# A minibinder against a bacterial DNA methyltransferase

We start with a helical minibinder of 81 residues, resting against its target, a bacterial DNA methyltransferase. All structures here are modeled, and every effect on binding is a prediction drawn from them, not a measurement.

The target sequence is: MDQEKTIGFSELVRSAVKRIPRGRVATYGQIAKLAGNPRAARGVVWILHSSSGKHGLPWHRVINSRGVIALKPGTGLEEQVMRLVDEGVRVEPGGRVDLKKYQWAD

The starting binder is: SEREERKRKSKEILEKYRKILRENPEKREGFMEDMRNDMEANFSQDEIAFFFEDMEEEIEELLREFLPPGEAEAVIDALRN

A model of the two together, with the target as the first chain:
């Protein structure tokens, strides 16, 4: 329980998300792997939804493994789409992003 | 078995936070961040990952109970991939 020299998983997640280039996307699983625990994609979801605004994170660049953004109005879909489009990312109907074209080659 | 012990631990984690949130209304605001911080202080990263893997439906129920509906659905949608 000594945190003196340990960088926590949440901070590793936030650091990895900050590294996603403008105009690229990453999956939650990709971020989990970069943060040192490839099994923790759901933990990444939790972290990003709980603290992204407070830390100024480019949370809009993280999407699920199917290349799909949230499906319902009022869940942040509109804002995420706007931010990605501003960066030159094509967002198809149904909130789909072509991962073959836009996924970050980290 | 290891799987049964793993699930027993995951249920323990769930019940800890469900009880905290039900009994302490003042802790509901911002609970996701507080819960994550508490989990990182008290459980291993493997236990936390297994918790999310093992308690999928129960976590969704917890989110719907304690988050505003729109926010809960956004998180749940992302959790389901």
């Amino acid at each position: 329980m000594d945190q003196e020299k340990t960088i926590g998983f949440s901070e590793l997640v936030r650091s990895a998300v900050k590294r996603i280039p403008r105009g690229r996307v990453a999956t939650y699983g990709q971020i989990a792997k970069l943060a040192g625990n490839p099994r923790a994609a759901r933990g990444v979801v939790w972290i990003l939804h709980s603290s992204s605004g407070k830390h100024g994170l480019p949370w809009h660049r993280v999407i699920n493994s199917r290349g799909v953004i949230a499906l319902k109005p009022g869940t942040g879909l509109e804002e995420q789409v706007m931010r990605l489009v501003d960066e030159g990312v094509r967002v198809e109907p149904g909130g789909r992003v072509d991962l073959k074209k836009y996924q970050w080659a980290d | 078995s290891e799987r049964e012990e793993r699930k027993r631990k995951s249920k323990e984690i769930l019940e800890k936070y469900r009880k905290i949130l039900r009994e302490n209304p003042e802790k509901r605001e911002g609970f996701m961040e507080d819960m994550r911080n508490d989990m990182e202080a008290n459980f291993s990263q493997d236990e936390i990952a297994f918790f999310f893997e093992d308690m999928e439906e129960e976590i969704e129920e917890l989110l719907r109970e304690f988050l505003p509906p729109g926010e809960a659905e956004a998180v749940i949608d992302a959790l389901r991939n």

The binder's helices 2 and 3 surround the target's W46 with F31, M32, M35, F52 and L63. Its helix 4 runs past the target's R42, V45 and H49. Binder glutamates E33 and E56 form salt bridges with the target's K54 and R42. Each trial alters the best design so far, which we call the parent.

## G70->K

In the G70->K variant, predicted recognition of the target is improved over the parent. The glycine, in helix 4, has no stable contact. Lysine reaches the target's G74 and T75 and hydrogen-bonds to the G74 backbone, which plausibly explains the gain. We keep it.

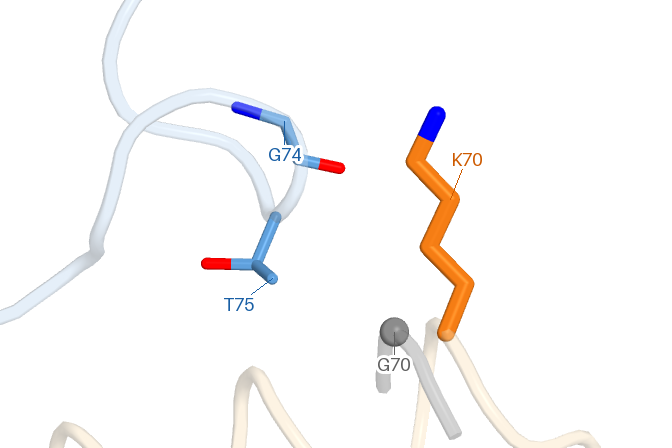
G70->K beside the target's G74 and T75, with the old side chain gray, the new one orange and target residues blue. Throughout, dashed lines are the polar contacts of just the one model drawn; a bond that most other predictions lack is treated as absent in the text.

## F31->M + M35->I

Under F31->M + M35->I, interaction with the target is predicted to be disfavoured. Both helix 2 residues originally touch the target's W46. Isoleucine still does, but M31 does not, and the binder's E33 loses its salt bridge. Thinner cover for the tryptophan may contribute. The parent stays.

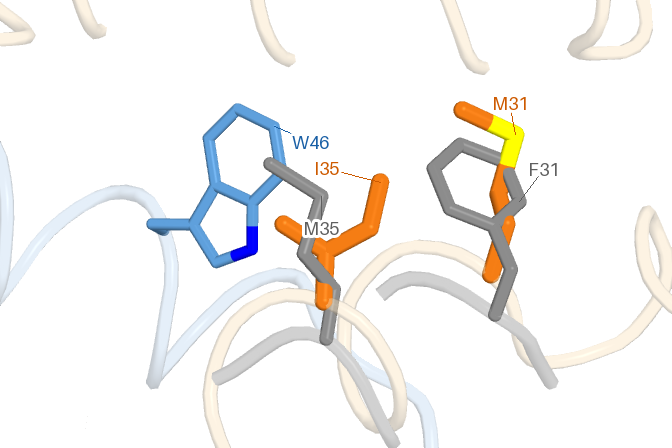
F31->M + M35->I around the target's W46.

## L63->F + E71->Y

Given L63->F + E71->Y, the variant is expected to fall far short of the parent in binding. Position 63, in helix 3, loses the target's W46, as does the binder's F31. In helix 4, E71 lies against the target's H49 and hydrogen-bonds to it, whereas tyrosine bonds only to its backbone. Either change could be responsible, and we keep neither.

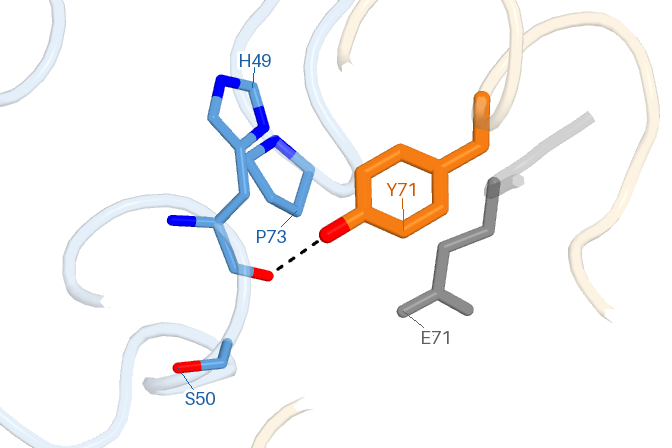
E71->Y near the target's H49 and S50.

## L63->M

With L63->M alone, modeled recognition is poorer than in the parent. Both side chains touch the target's W46, so the contacts do not explain it. Perhaps branched leucine fits more snugly than flexible methionine. Leucine stays.

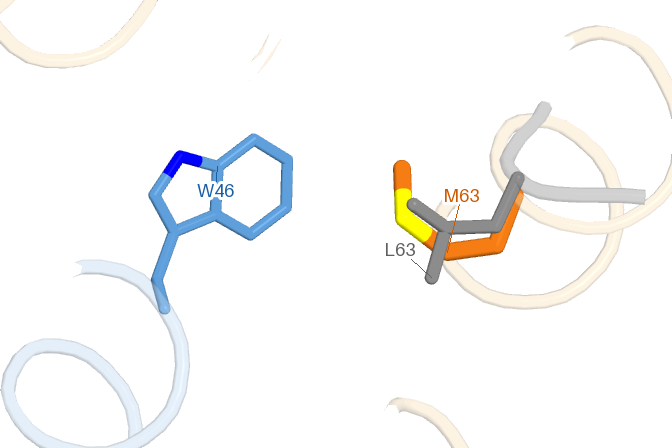
L63->M next to the target's W46.

## R36->Q + D77->S

Under R36->Q + D77->S, the computed interaction is favoured. In helix 2, arginine touches the target's F9, W46 and I47, while glutamine retains only I47. In helix 4, serine stays against the target's K72 and trades aspartate's hydrogen bond to T75 for one to the A70 backbone. Removing a positive charge near an arginine-rich surface may help, but we cannot divide the credit. Both go forward.

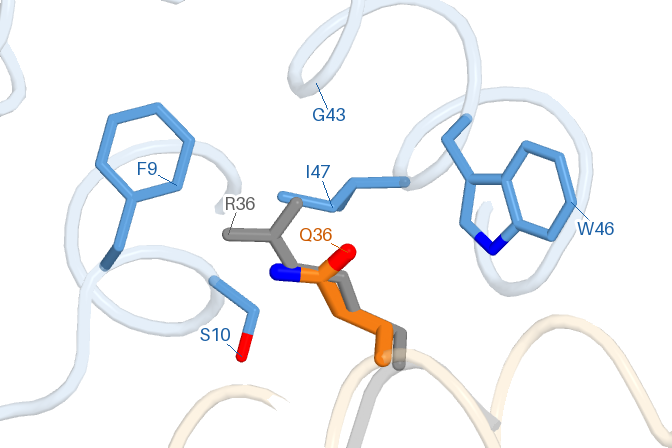
R36->Q with the target's F9, W46 and I47.

## L63->M + V75->A

Given L63->M + V75->A, the variant is expected to bind less well than the parent. Position 63 still meets the target's W46, and position 75, in helix 4, still meets its H49. Since L63->M is unfavourable alone, we cannot say whether alanine adds a cost. Both are dropped.

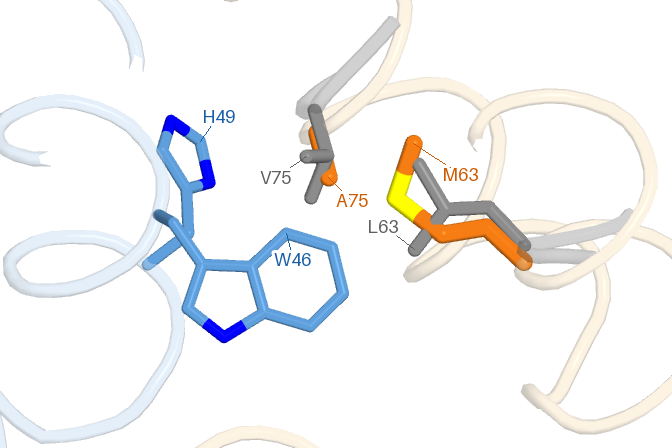
L63->M + V75->A with the target's W46 and H49.

## M35->N + L63->N

In the M35->N + L63->N variant, predicted recognition is far poorer. Two hydrophobic neighbours of the target's W46 become short polar amides, and the binder can no longer be placed reliably. The likely reason is that the indole ring needs nonpolar surroundings. The parent stays.

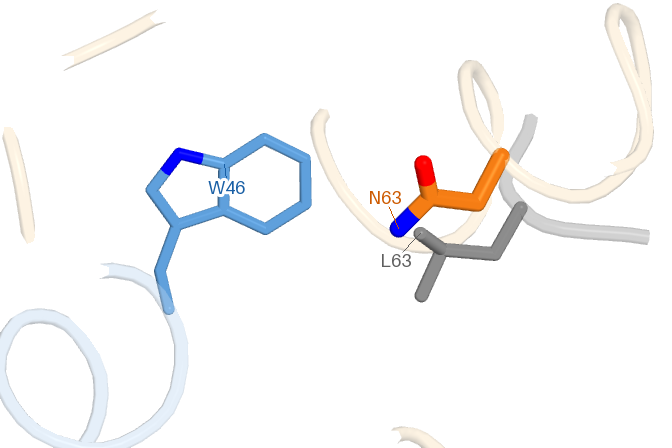
L63->N with the target's W46.

## S44->T + E56->L + A78->L

Under S44->T + E56->L + A78->L, interaction is predicted to be favoured. Loop position 44 has no lasting contact either way. In helix 3, L56 replaces a salt bridge with nonpolar contact to the target's R42. In helix 4, alanine reaches only the target's V45, while leucine also reaches A70 and L71. More buried hydrophobic surface is a reasonable explanation, though no substitution is isolated. All three join the parent.

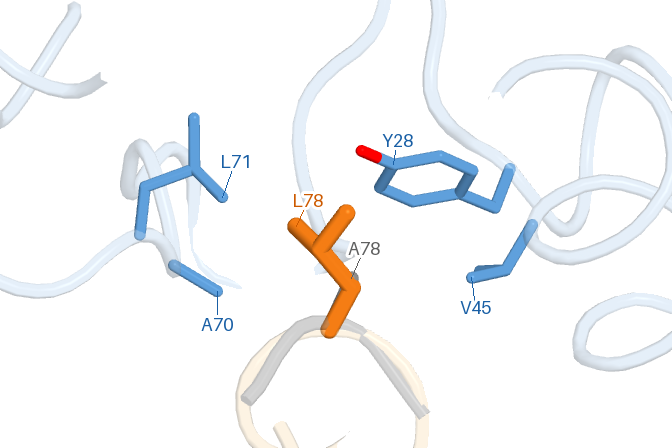
A78->L among the target's V45, A70 and L71.

## L79->Y

Given L79->Y, the variant is expected to fall short of the parent in binding. At the end of helix 4, tyrosine preserves leucine's contacts with the target's R42 and V45, including a backbone hydrogen bond. But the binder's Q45 and I59 lose the target's F9 and W46, respectively, suggesting that the ring shifts the fit. We retain leucine.

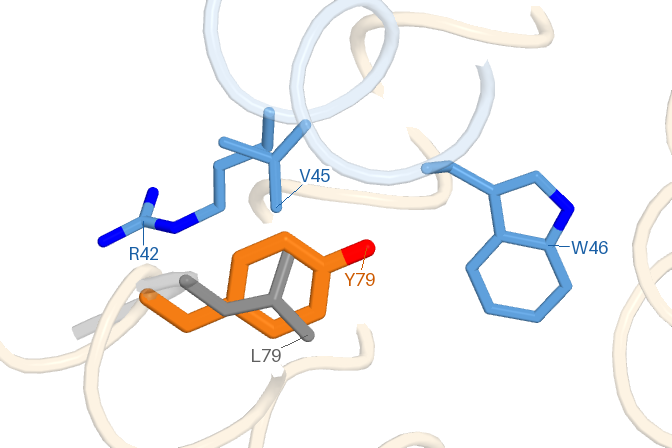
L79->Y by the target's R42, V45 and W46.

## Q45->V + F52->L

With Q45->V + F52->L, modeled recognition about equals the parent's. In helix 3, valine stays beside the target's F9 and N37 but gives up a backbone hydrogen bond to N37, which the binder's D46 now bonds to. Leucine retains the target's R42 and W46 and loses G43. The pair seems tolerated, but is not carried forward.

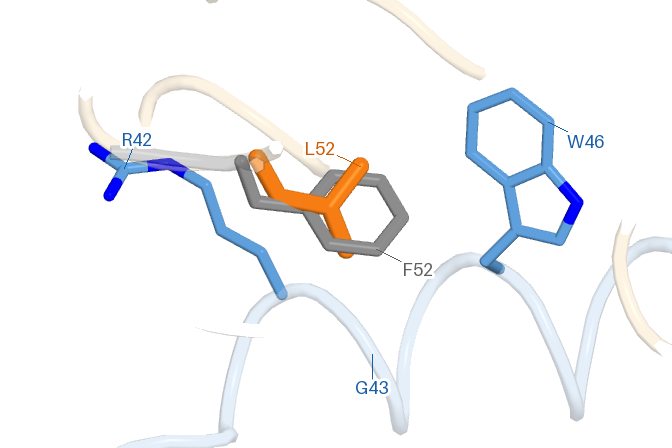
F52->L facing the target's R42, G43 and W46.

## E33->D

Under E33->D, the predicted interaction is essentially unaffected. The shorter acid, in helix 2, loses the salt bridge to the target's K54 and only grazes S50, S51 and K54. That bridge apparently contributes little. The parent is unchanged.

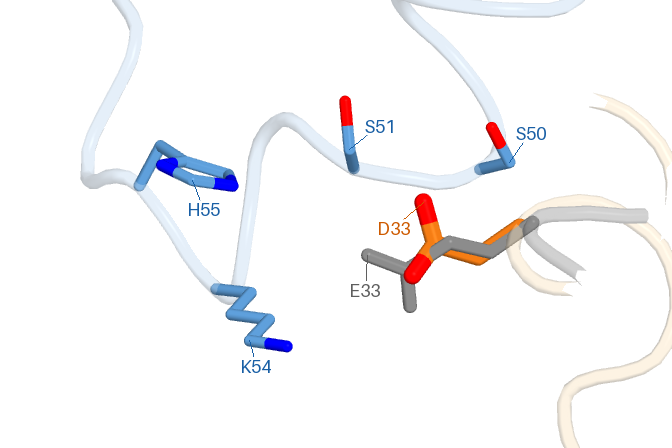
E33->D near the target's S50, S51 and K54.

## L78->K

Given L78->K, the variant is expected to roughly equal the parent in binding. Lysine loses the target's A70 but holds V45 and L71, presumably because its long carbon chain can stand in for leucine. We stay with leucine.

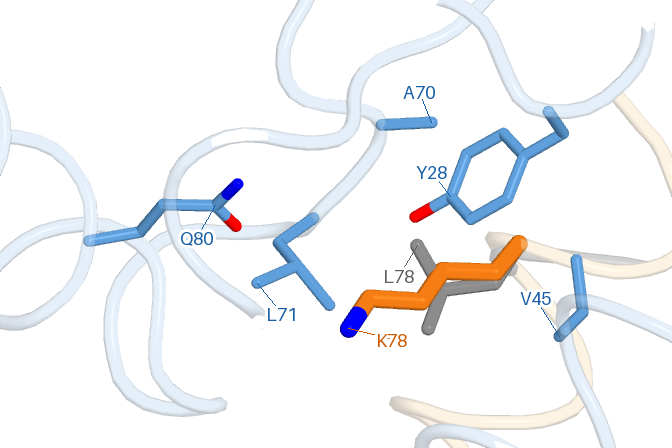
L78->K with the target's V45, A70 and L71.

## F52->Y + S77->I + L78->M

In the F52->Y + S77->I + L78->M variant, computed recognition is poorer. Tyrosine keeps phenylalanine's partners. Isoleucine touches the target's A70 and K72 without serine's hydrogen bond, and methionine loses A70. The binder's N81 also loses its backbone bond to the target's N64. No single cause stands out, and none of the three is kept.

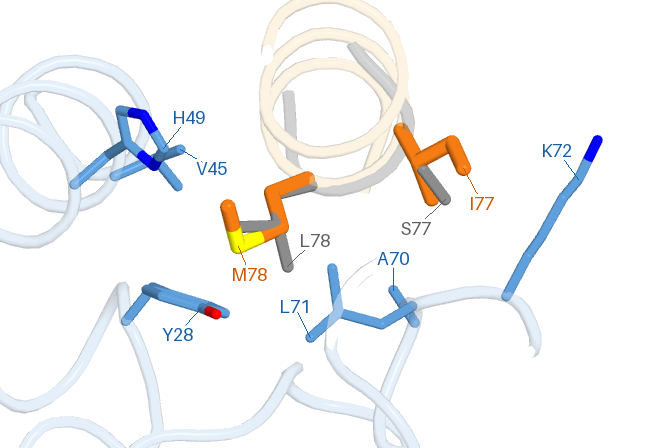
S77->I + L78->M beside the target's V45, A70, L71 and K72.

## M32->F + E33->Y + L78->G

Under M32->F + E33->Y + L78->G, interaction is predicted to be strongly disfavoured. F32 keeps methionine's contacts and adds the target's S50, while Y33 rests against S50 and K54 without a salt bridge. G78 loses the target's L71 and scarcely reaches V45 or A70. Glycine may both leave a gap and loosen helix 4, though the aromatics could share the blame. The parent stays.

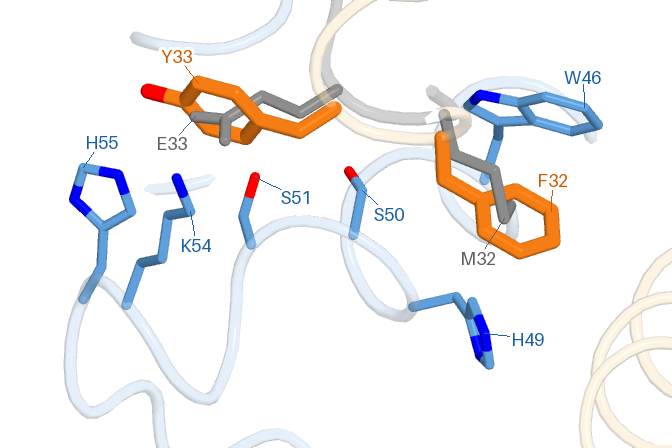
M32->F + E33->Y near the target's W46, S50 and K54.

## S77->V

Given S77->V, the variant is expected to bind about as well as the parent. Valine gives up the hydrogen bond to the target's A70 and leans against L71 and K72. Either that bond is minor or nonpolar contact compensates. Serine remains.

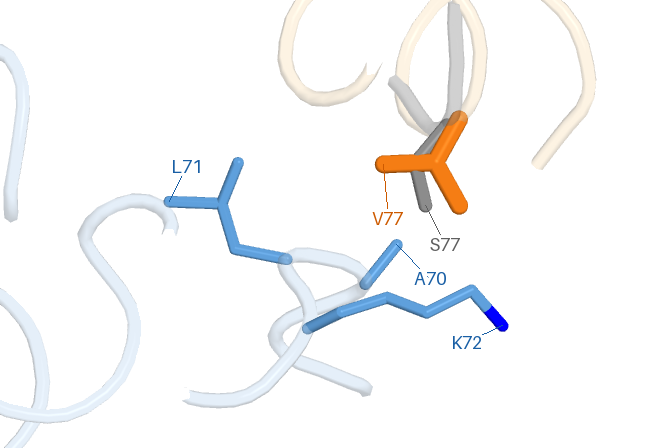
S77->V alongside the target's A70, L71 and K72.

## L79->D

With L79->D, predicted recognition is far poorer than in the parent. Aspartate keeps the backbone bond to the target's R42 but forms no salt bridge with it, and loses V45. The binder's F31, Q45 and E71 also lose interactions. A short, charged group probably suits this nonpolar spot badly, even beside an arginine. Leucine stays.

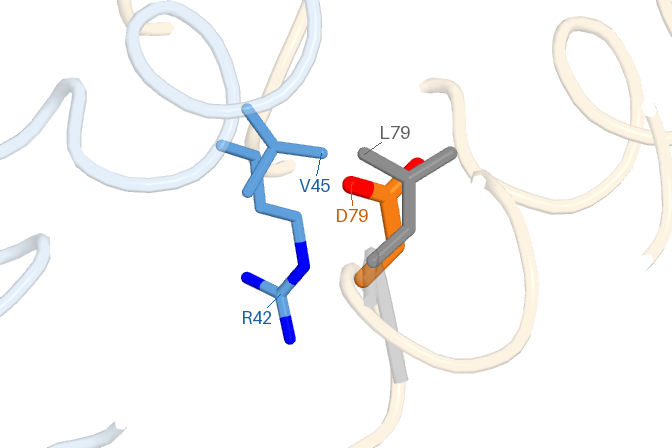
L79->D at the target's R42 and V45.

## A49->N

Under A49->N, the modeled interaction is about unchanged. In helix 3, alanine touches the target's R39 and A40; asparagine keeps R39 and hydrogen-bonds to N37. The binder's E53 gains a salt bridge to R39, while its F31 leaves the target's W46. Gains and losses may cancel, and we keep alanine.

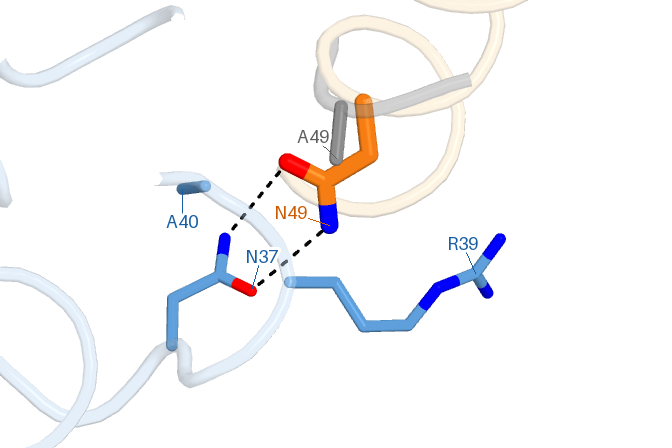
A49->N among the target's N37, R39 and A40.

## V75->N + N81->Y

Given V75->N + N81->Y, the variant is expected to fall short of the parent in binding. The terminal tyrosine spreads over the target's A41, R42, V45 and N64, but loses the backbone bond to N64. N75 only brushes the target's H49, and the binder's M32 and E71 lose it. Poorer cover of that histidine may outweigh the added contact. Neither is kept.

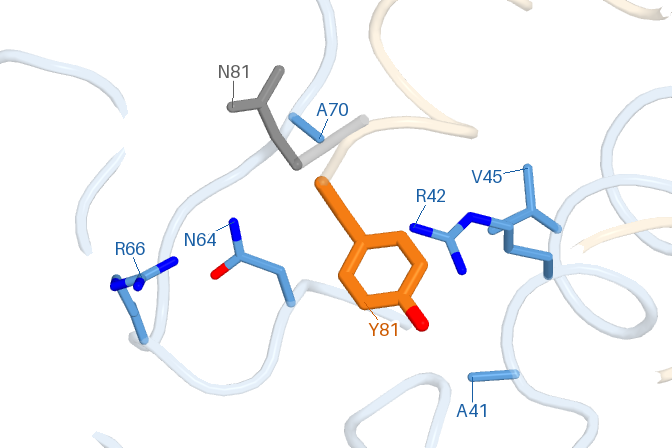
N81->Y with the target's A41, R42, V45 and N64.

## What this target wants

The best design overall carries R36->Q + S44->T + E56->L + G70->K + D77->S + A78->L. It is predicted to bind far better than the start, with a confidently modeled interface.

The final binder is: SEREERKRKSKEILEKYRKILRENPEKREGFMEDMQNDMEANFTQDEIAFFFEDMLEEIEELLREFLPPKEAEAVISLLRN

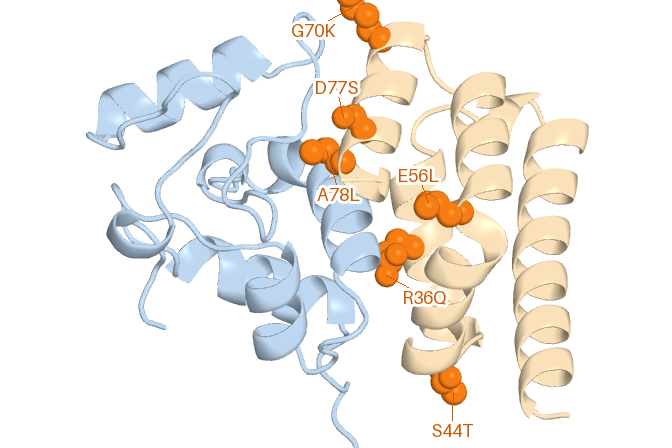
The whole final complex, with the target pale blue, the binder pale orange and side chains that differ from the start as orange spheres.

The predictions favor a nonpolar collar around the target's W46, built from binder positions 31, 32, 35, 52, 59 and 63, with leucine preferred at 63. Along the target's R42, V45 and H49, they favor binder L79, a side chain with a substantial carbon portion at 78, and probably V75 and E71. Binder K70 helps when introduced, although its contact does not persist in the final model. Q36, S77 and L56 belong to favorable combinations, but are not tested singly against the residues they replace.

Binder positions 33, 49 and 77 tolerate some change, and extra polar contacts do not guarantee a predicted gain. The models argue against polar residues in the collar, aspartate or tyrosine at 79, and probably glycine at 78. Above all, they favor well-fitted nonpolar side chains around the target's W46 and V45.